The target, an At1g61320/AtMIF1 LRR domain-containing protein from asterids: MPAGTGTSGRTPPHVERESGLLSTLGQDLKRLRKLDLSFNDMLLDKELISMLVSCNNLNELKVRGCKKLTNLAVVSLAKCCERLQSVDVMYCCGMDAQGVEFFVLNSPNLRLLHVEGNKVSDVARTWASHKSIEVVA

The starting design, a 65-residue minibinder: GVITAEYDKLPDNAVLVYPLDSRATIKKVIDEYGREIRYDERRIGEWIKLVVHMNKGARVVRIFL

Folding the sequences together gives this model.
Amino acid sequence: MPAGTGTSGRTPPHVERESGLLSTLGQDLKRLRKLDLSFNDMLLDKELISMLVSCNNLNELKVRGCKKLTNLAVVSLAKCCERLQSVDVMYCCGMDAQGVEFFVLNSPNLRLLHVEGNKVSDVARTWASHKSIEVVA
Amino acid sequence: GVITAEYDKLPDNAVLVYPLDSRATIKKVIDEYGREIRYDERRIGEWIKLVVHMNKGARVVRIFL
């Protein structure tokens, strides 16, 4: 199998394979460092999560304006992508302060978060300050 | 939209695959140096399988939709 090839897409199908597509993506997703899927209106939690379980080395994820993503997306990010340092969830109208708070409290390497200020609870803001997480509203 | 994916160092002749929504129209695919990247696309049901043949030495794919 070719070493080091592959990529992640914004809308992989369900967990099952498509003619070896997921196999290729799975092997090469470990090399993916930064992914920007901003303004992809059709991106669903399920599709993003399927990619995330293979992206252990992802440092940066931007999903600005991905309107169909919900709190489940950021819960899954915290669980699957422990190396995330920079995340942009600005204008993800399916996410609220509760999801953002969970993400901030449970993302061990987070350093930068872009999110609307009205979604940042006092708890999340205090924690971010304590951990030197920059929140850009 | 634009999809931007950045990788750690890739092997020469890396082949990268992106599943895209079948309604997507791929306008161009370039690397971080602005060089066009050769690609093929094939419809598979509700999806487009975009196959990108990465340029030597490049680590970033930008897909313009």

The site combined an exposed strand edge, from the target's Arg33 to Asp36, with a helical surface bearing Leu21, Leu25 and Glu47. The binder's first strand paired with that edge, its Thr4, Glu6 and Asp8 making backbone hydrogen bonds that extended to the target's Arg31, while its second and fifth strands lay against the helices. All structures and outcomes here were computed, and no affinity measurement backs them.

The first mutant combined L16V, in the binder's second strand, with R35N, in a loop. Neither Leu16 nor Arg35 had a steady contact with the target. The variant was predicted to bind about as well as the starting design, which remained the running best. The pose shifted, Val16 packed on the target's Asp28, and the backbone of the binder's Val2 hydrogen-bonded to Asn40, but these gains brought no net benefit. Asn35 made no lasting contact.

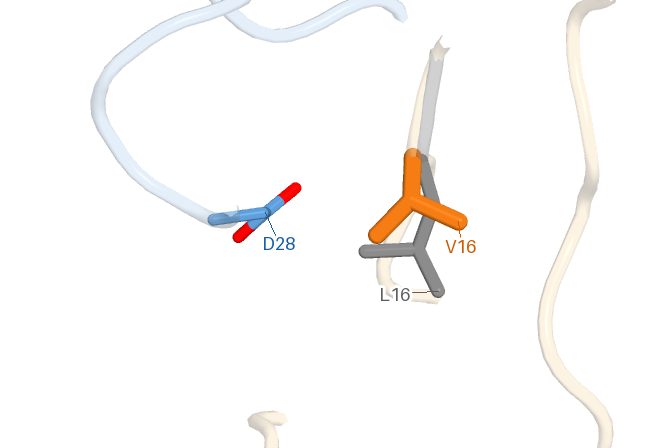
L16V beside the target's Asp28, with the old binder laid onto the new pose, the old side chain gray, the new one orange and target residues blue. The close-ups each come from a single predicted structure, whose polar contacts are dashed; the text follows the consensus of the predictions, so the two can differ.

E6Q removed a charge from the first strand, where Glu6 paired with the backbone of the target's Arg33 and Lys34 and packed on Lys34. The modelled complex was about as tight as before, and the substitution was left behind. Gln6 kept all those contacts in a shifted pose, suggesting that the charge mattered little.

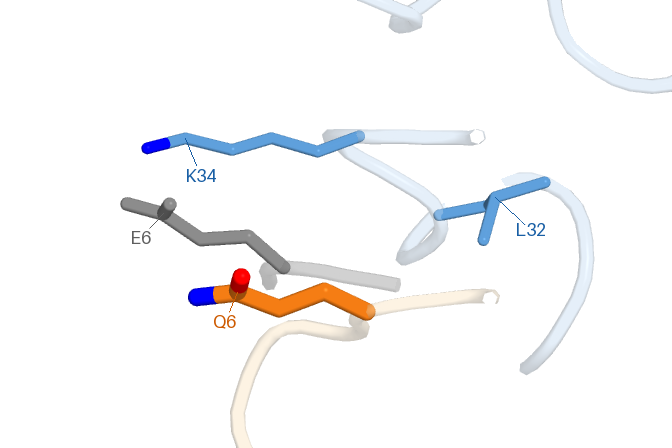
E6Q with the target's Leu32 and Lys34.

D8Y replaced the loop aspartate that bonded to the backbone of the target's Arg31, packed on Arg31 and Arg33, and formed a salt bridge with Arg33. With tyrosine there, predicted affinity held, and the running best stood. The pose moved and only the backbone bond survived, so the salt bridge seemed dispensable in this setting.

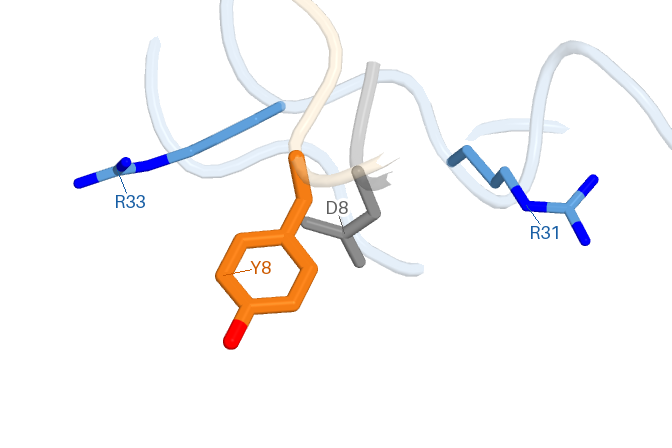
D8Y with the target's Arg31 and Arg33.

Y7I and V15T came together. Tyr7, in the first strand, packed on the target's Arg31 and Leu32, while Val15, in the second, just grazed Thr24. The computed outcome was strongly negative for binding. No reliable pose emerged. Isoleucine may have lacked the ring's reach and flat surface, but the pair could not show which substitution was responsible.

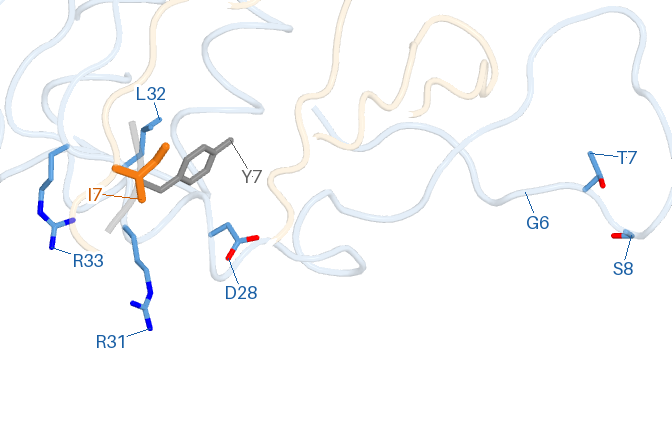
Y7I near the target's Asp28, Arg31, Leu32 and Arg33.

Y7D changed that same tyrosine alone, putting a short acid in place of the ring that lay on the target's Arg31 and Leu32. This variant was expected to bind far less tightly than the running best. It too could not be placed with confidence. Both replacements at position 7 removed the ring, so its packing was probably important, and the prospect of a charge pair with Arg31 was apparently no substitute.

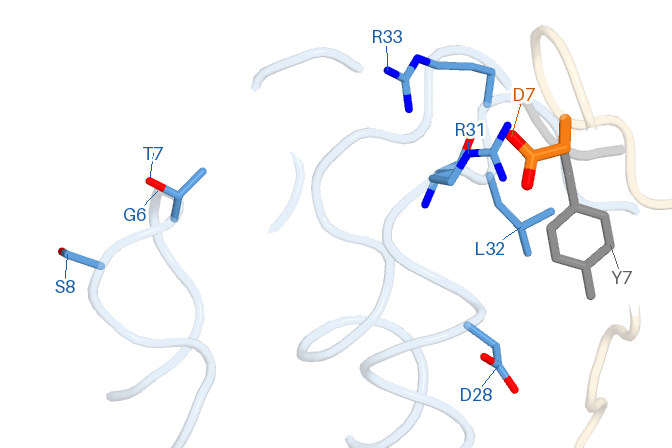
Y7D near the target's Asp28, Arg31, Leu32 and Arg33.

A5F enlarged a first-strand alanine that lightly touched the target's Leu32, Lys34 and Leu35. The predicted complex was looser than with the running best, and its pose was uncertain. Despite the leucines nearby, there may have been too little room for a ring where the strands met.

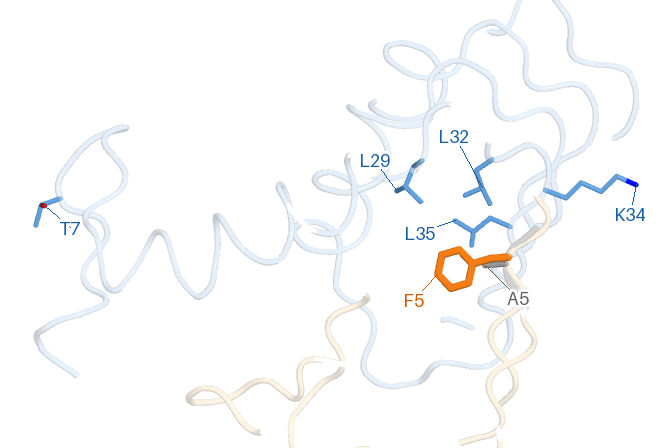
A5F among the target's Leu29, Leu32, Lys34 and Leu35.

V17T put a hydroxyl in place of a methyl group in the second strand, where Val17 packed on the target's Leu21. Predicted affinity rose, and this mutant became the running best. In a shifted pose, Thr17 packed on the target's Leu25 and made a backbone hydrogen bond to Asp28. The binder's Val2 also bonded to Asn40, its Pro19 reached Met51, and its Glu46 formed a salt bridge with the target's Lys46. Threonine keeps valine's strand-friendly branching and probably suited a spot between a leucine and an acid, though the gain may have come from the reseating as a whole.

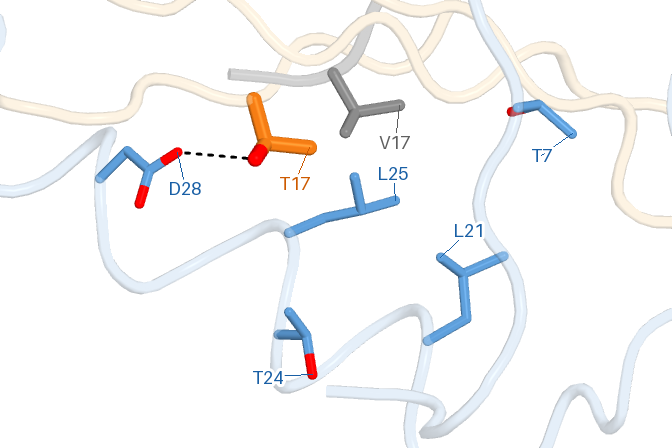
V17T with the target's Leu21, Thr24, Leu25 and Asp28.

R23D, made on the Thr17 design, reversed the charge of a loop arginine that by then only brushed the target's Met42. The computed effect on binding was negative. Asp23 found no steady partner, the pose shifted, and the binder lost both the Thr17 bond to Asp28 and the Glu46 salt bridge. Extra negative charge near the binder's Asp21 may have been unwelcome, though the local contacts did not explain the result.

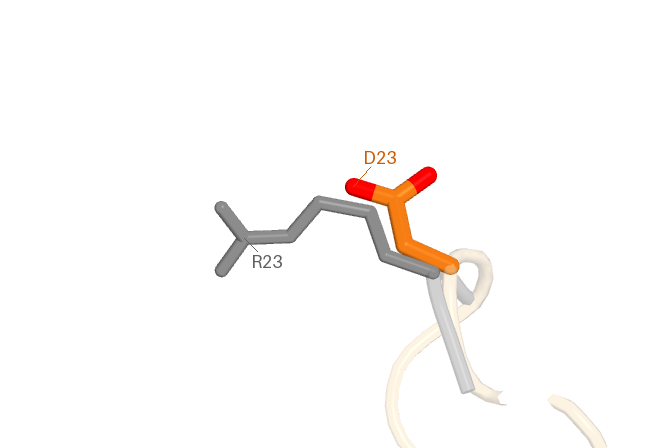
R23D, with the old binder laid onto the new pose and no target residue close enough to draw.

E41D shortened a fourth-strand residue that had no steady target contact, and K49I replaced the fifth-strand lysine that packed on the target's Leu21. The variant was predicted to bind less tightly than the running best. The pose changed, Asp41 still had no partner, and Ile49 merely skimmed the target's Leu22. Losing lysine's long reach to Leu21 was a plausible cause, although neither substitution was tested alone.

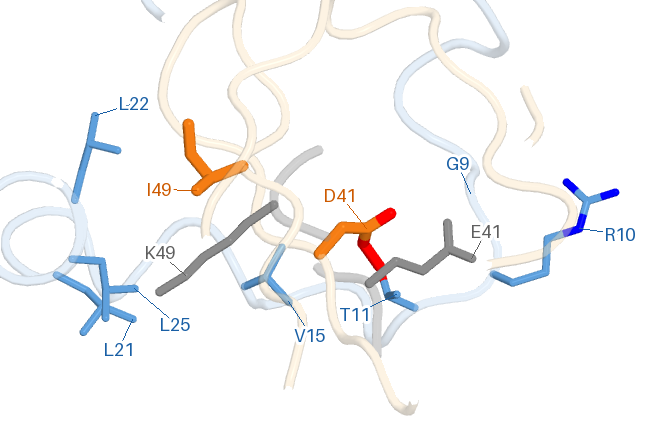
K49I and E41D, shown with target residues including Val15, Leu21, Leu22 and Leu25.

R42H changed another fourth-strand residue, an arginine with no steady hold on the target in this design. The modelled complex was essentially no different in strength, and Arg42 was kept. His42 made no steady contact either, so there was probably little to gain or lose.

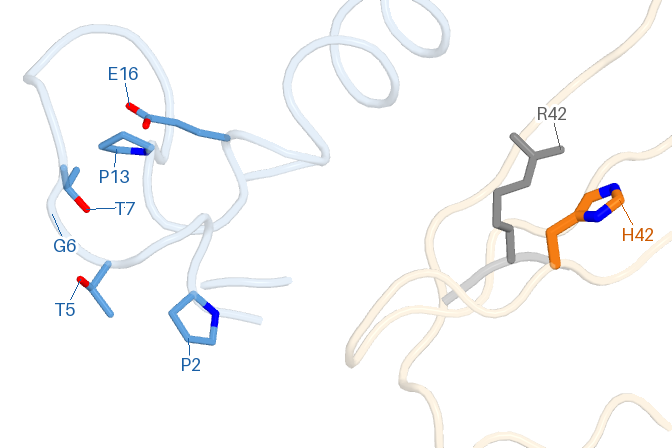
R42H with target residues including Pro13 and Glu16.

A5K returned to the alanine that sat lightly against the target's Leu32, Lys34 and Leu35. With lysine in the binder, predicted affinity fell sharply, and no trustworthy pose was found. As with phenylalanine, bulk was the likely problem, perhaps compounded by a positive charge close to the leucines and Lys34.

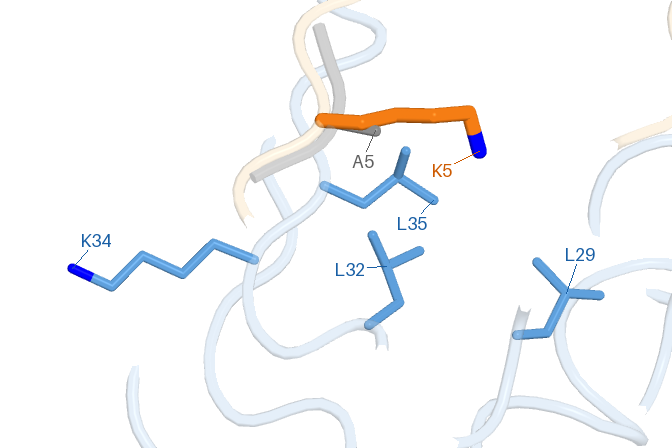
A5K among the target's Leu29, Leu32, Lys34 and Leu35.

E6S and D8S trimmed the binder's Glu6, which packed on the target's Lys34, and Asp8, which packed on and salt-bridged to Arg33. Both also made backbone bonds to the target. The computed outcome was heavily unfavorable. Yet the serines kept the backbone bonds and packing, losing only the salt bridge, which D8Y had shed without cost. The contacts therefore did not account for the drop. Removing both acids opposite a basic edge, or weakening the strand with serine, might have contributed.

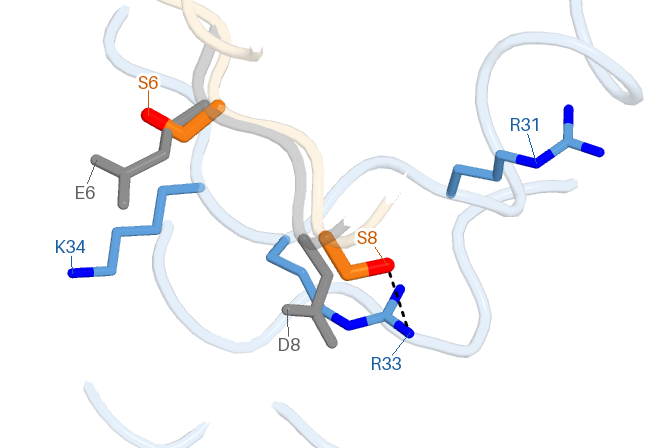
E6S and D8S opposite the target's Arg31, Arg33 and Lys34.

V2I was paired with E41L. The backbone of Val2 bonded to the target's Asn40, while Glu41 had no steady contact. The variant was expected to bind about as well as the running best and was not carried forward. Ile2 kept the bond, as one would expect of a main-chain interaction, and Leu41 found no partner. The pose shifted and the binder's Glu46 lost its salt bridge, with no evident net cost.

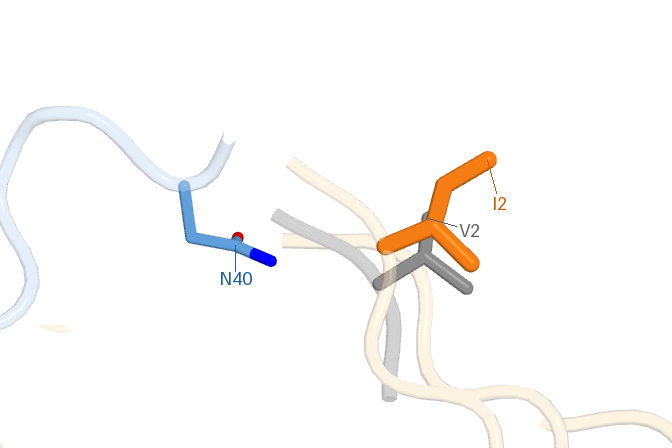
V2I beside the target's Asn40.

Y18F and D21L both altered the second strand. Tyr18 was in slight contact with the target's Leu25, and Asp21 lay against the target's Glu47, acid beside acid. The predicted complex was tighter, and this mutant took over as the running best. Phe18 had no steady contact, but the binder's new Leu21 packed on the target's Leu44, Lys46 and Glu47 and made a backbone hydrogen bond to Glu47. Trading repulsion for packing was an attractive explanation, although the pairing left the credit unassigned.

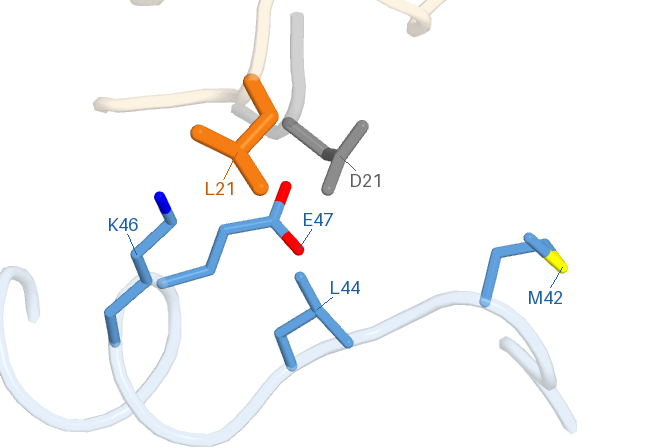
D21L with the target's Met42, Leu44, Lys46 and Glu47.

G1P, added to that design, replaced the N-terminal glycine, which had only glancing contact with the target's Phe39 and Asn40. Predicted affinity rose again, making this the running best. Pro1 packed on Asn40, Thr17 picked up packing on Leu25 again, and Phe18 settled on the target's Leu35 and Met51. The binder's Val2 lost its bond to Asn40, and its Leu21 left Lys46. Proline's rigid ring probably gave the strand a firmer end and more surface to pack with.

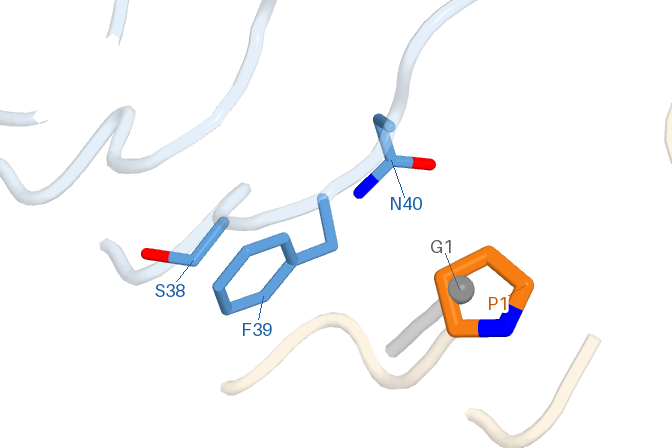
G1P with the target's Ser38, Phe39 and Asn40.

F18W enlarged the binder ring that now rested on the target's Leu35 and Met51. The computed result was negative for binding. Trp18 packed on Leu29, Leu32 and Leu35 but no longer on Met51. The binder's Trp47 gained the target's Leu22 but lost its packing on Glu18, while Pro19 came off Met51 and Ile44 off Glu16. The larger ring seemed to fit at its neighbors' expense.

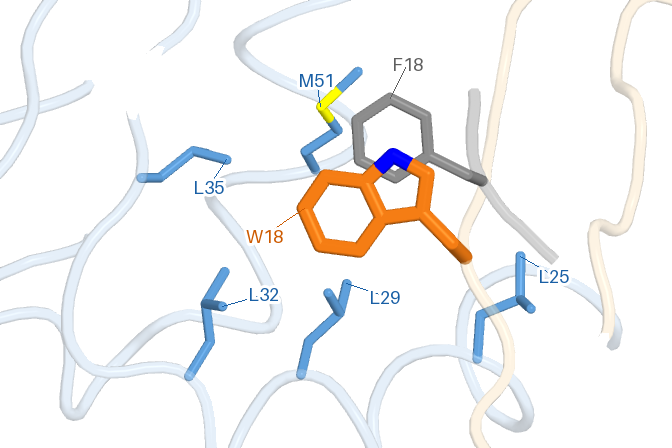
F18W among the target's Leu25, Leu29, Leu32, Leu35 and Met51.

L10F and R42W introduced aromatic side chains at a loop leucine that packed on the target's Arg31 and at the arginine that by now formed a salt bridge with the target's Glu16. The variant was predicted to bind less tightly than the running best. Phe10 scarcely reached Arg31, though Asp8 gained packing there, and Trp42 lay on the target's Pro12 without the salt bridge. The binder's Ile44 and Trp47 also lost their packing on Glu16 and Glu18, respectively. Either substitution could have been responsible, and the earlier tolerance of His42 came from a design in which Arg42 had no such partner.

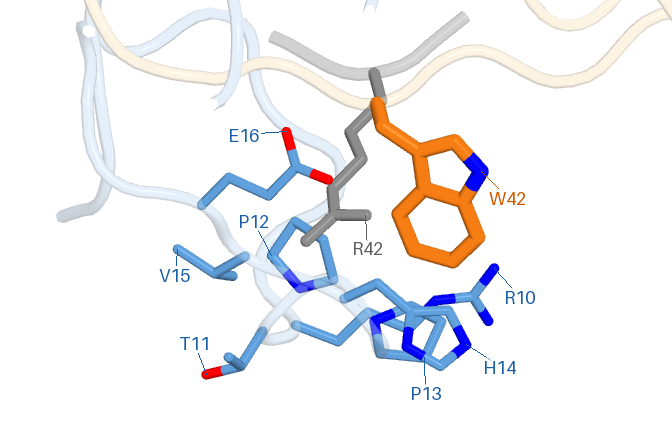
R42W beside the target's loop from Arg10 to Glu16.

The best design overall carried G1P, V17T, Y18F and D21L, had a confidently modelled interface, and was predicted to bind far better than the start: PVITAEYDKLPDNAVLTFPLLSRATIKKVIDEYGREIRYDERRIGEWIKLVVHMNKGARVVRIFL

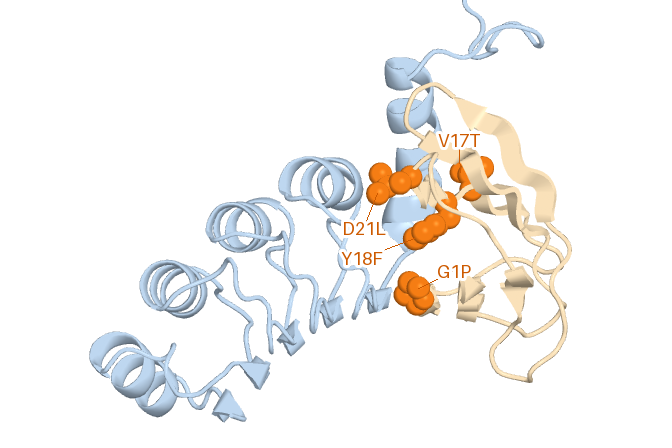
The whole final complex, with the target pale blue, the binder pale orange and the side chains that differ from the start as orange spheres.

The predictions favored a binder that paired its first strand with the target's exposed edge through the backbone at positions 4, 6 and 8. Along that strand they favored proline at 1, a small residue at 5, and tyrosine at 7 against the target's Arg31 and Leu32. On the second strand they favored threonine at 17, packing on Leu25 and hydrogen-bonding to Asp28, and the combination of phenylalanine at 18, on Leu35 and Met51, with leucine at 21, facing Glu47. The binder's Pro19, Ile44 and Trp47 supplied further packing on the helical surface, and its long, basic Arg42 and Lys49 paired with the target's Glu16, though none of these was tested alone in that role. The computed results argued against bulk at 5, loss of the ring at 7, serines at both 6 and 8, tryptophan at 18, aspartate at 23 and, less certainly, an acid at 21 or isoleucine at 49.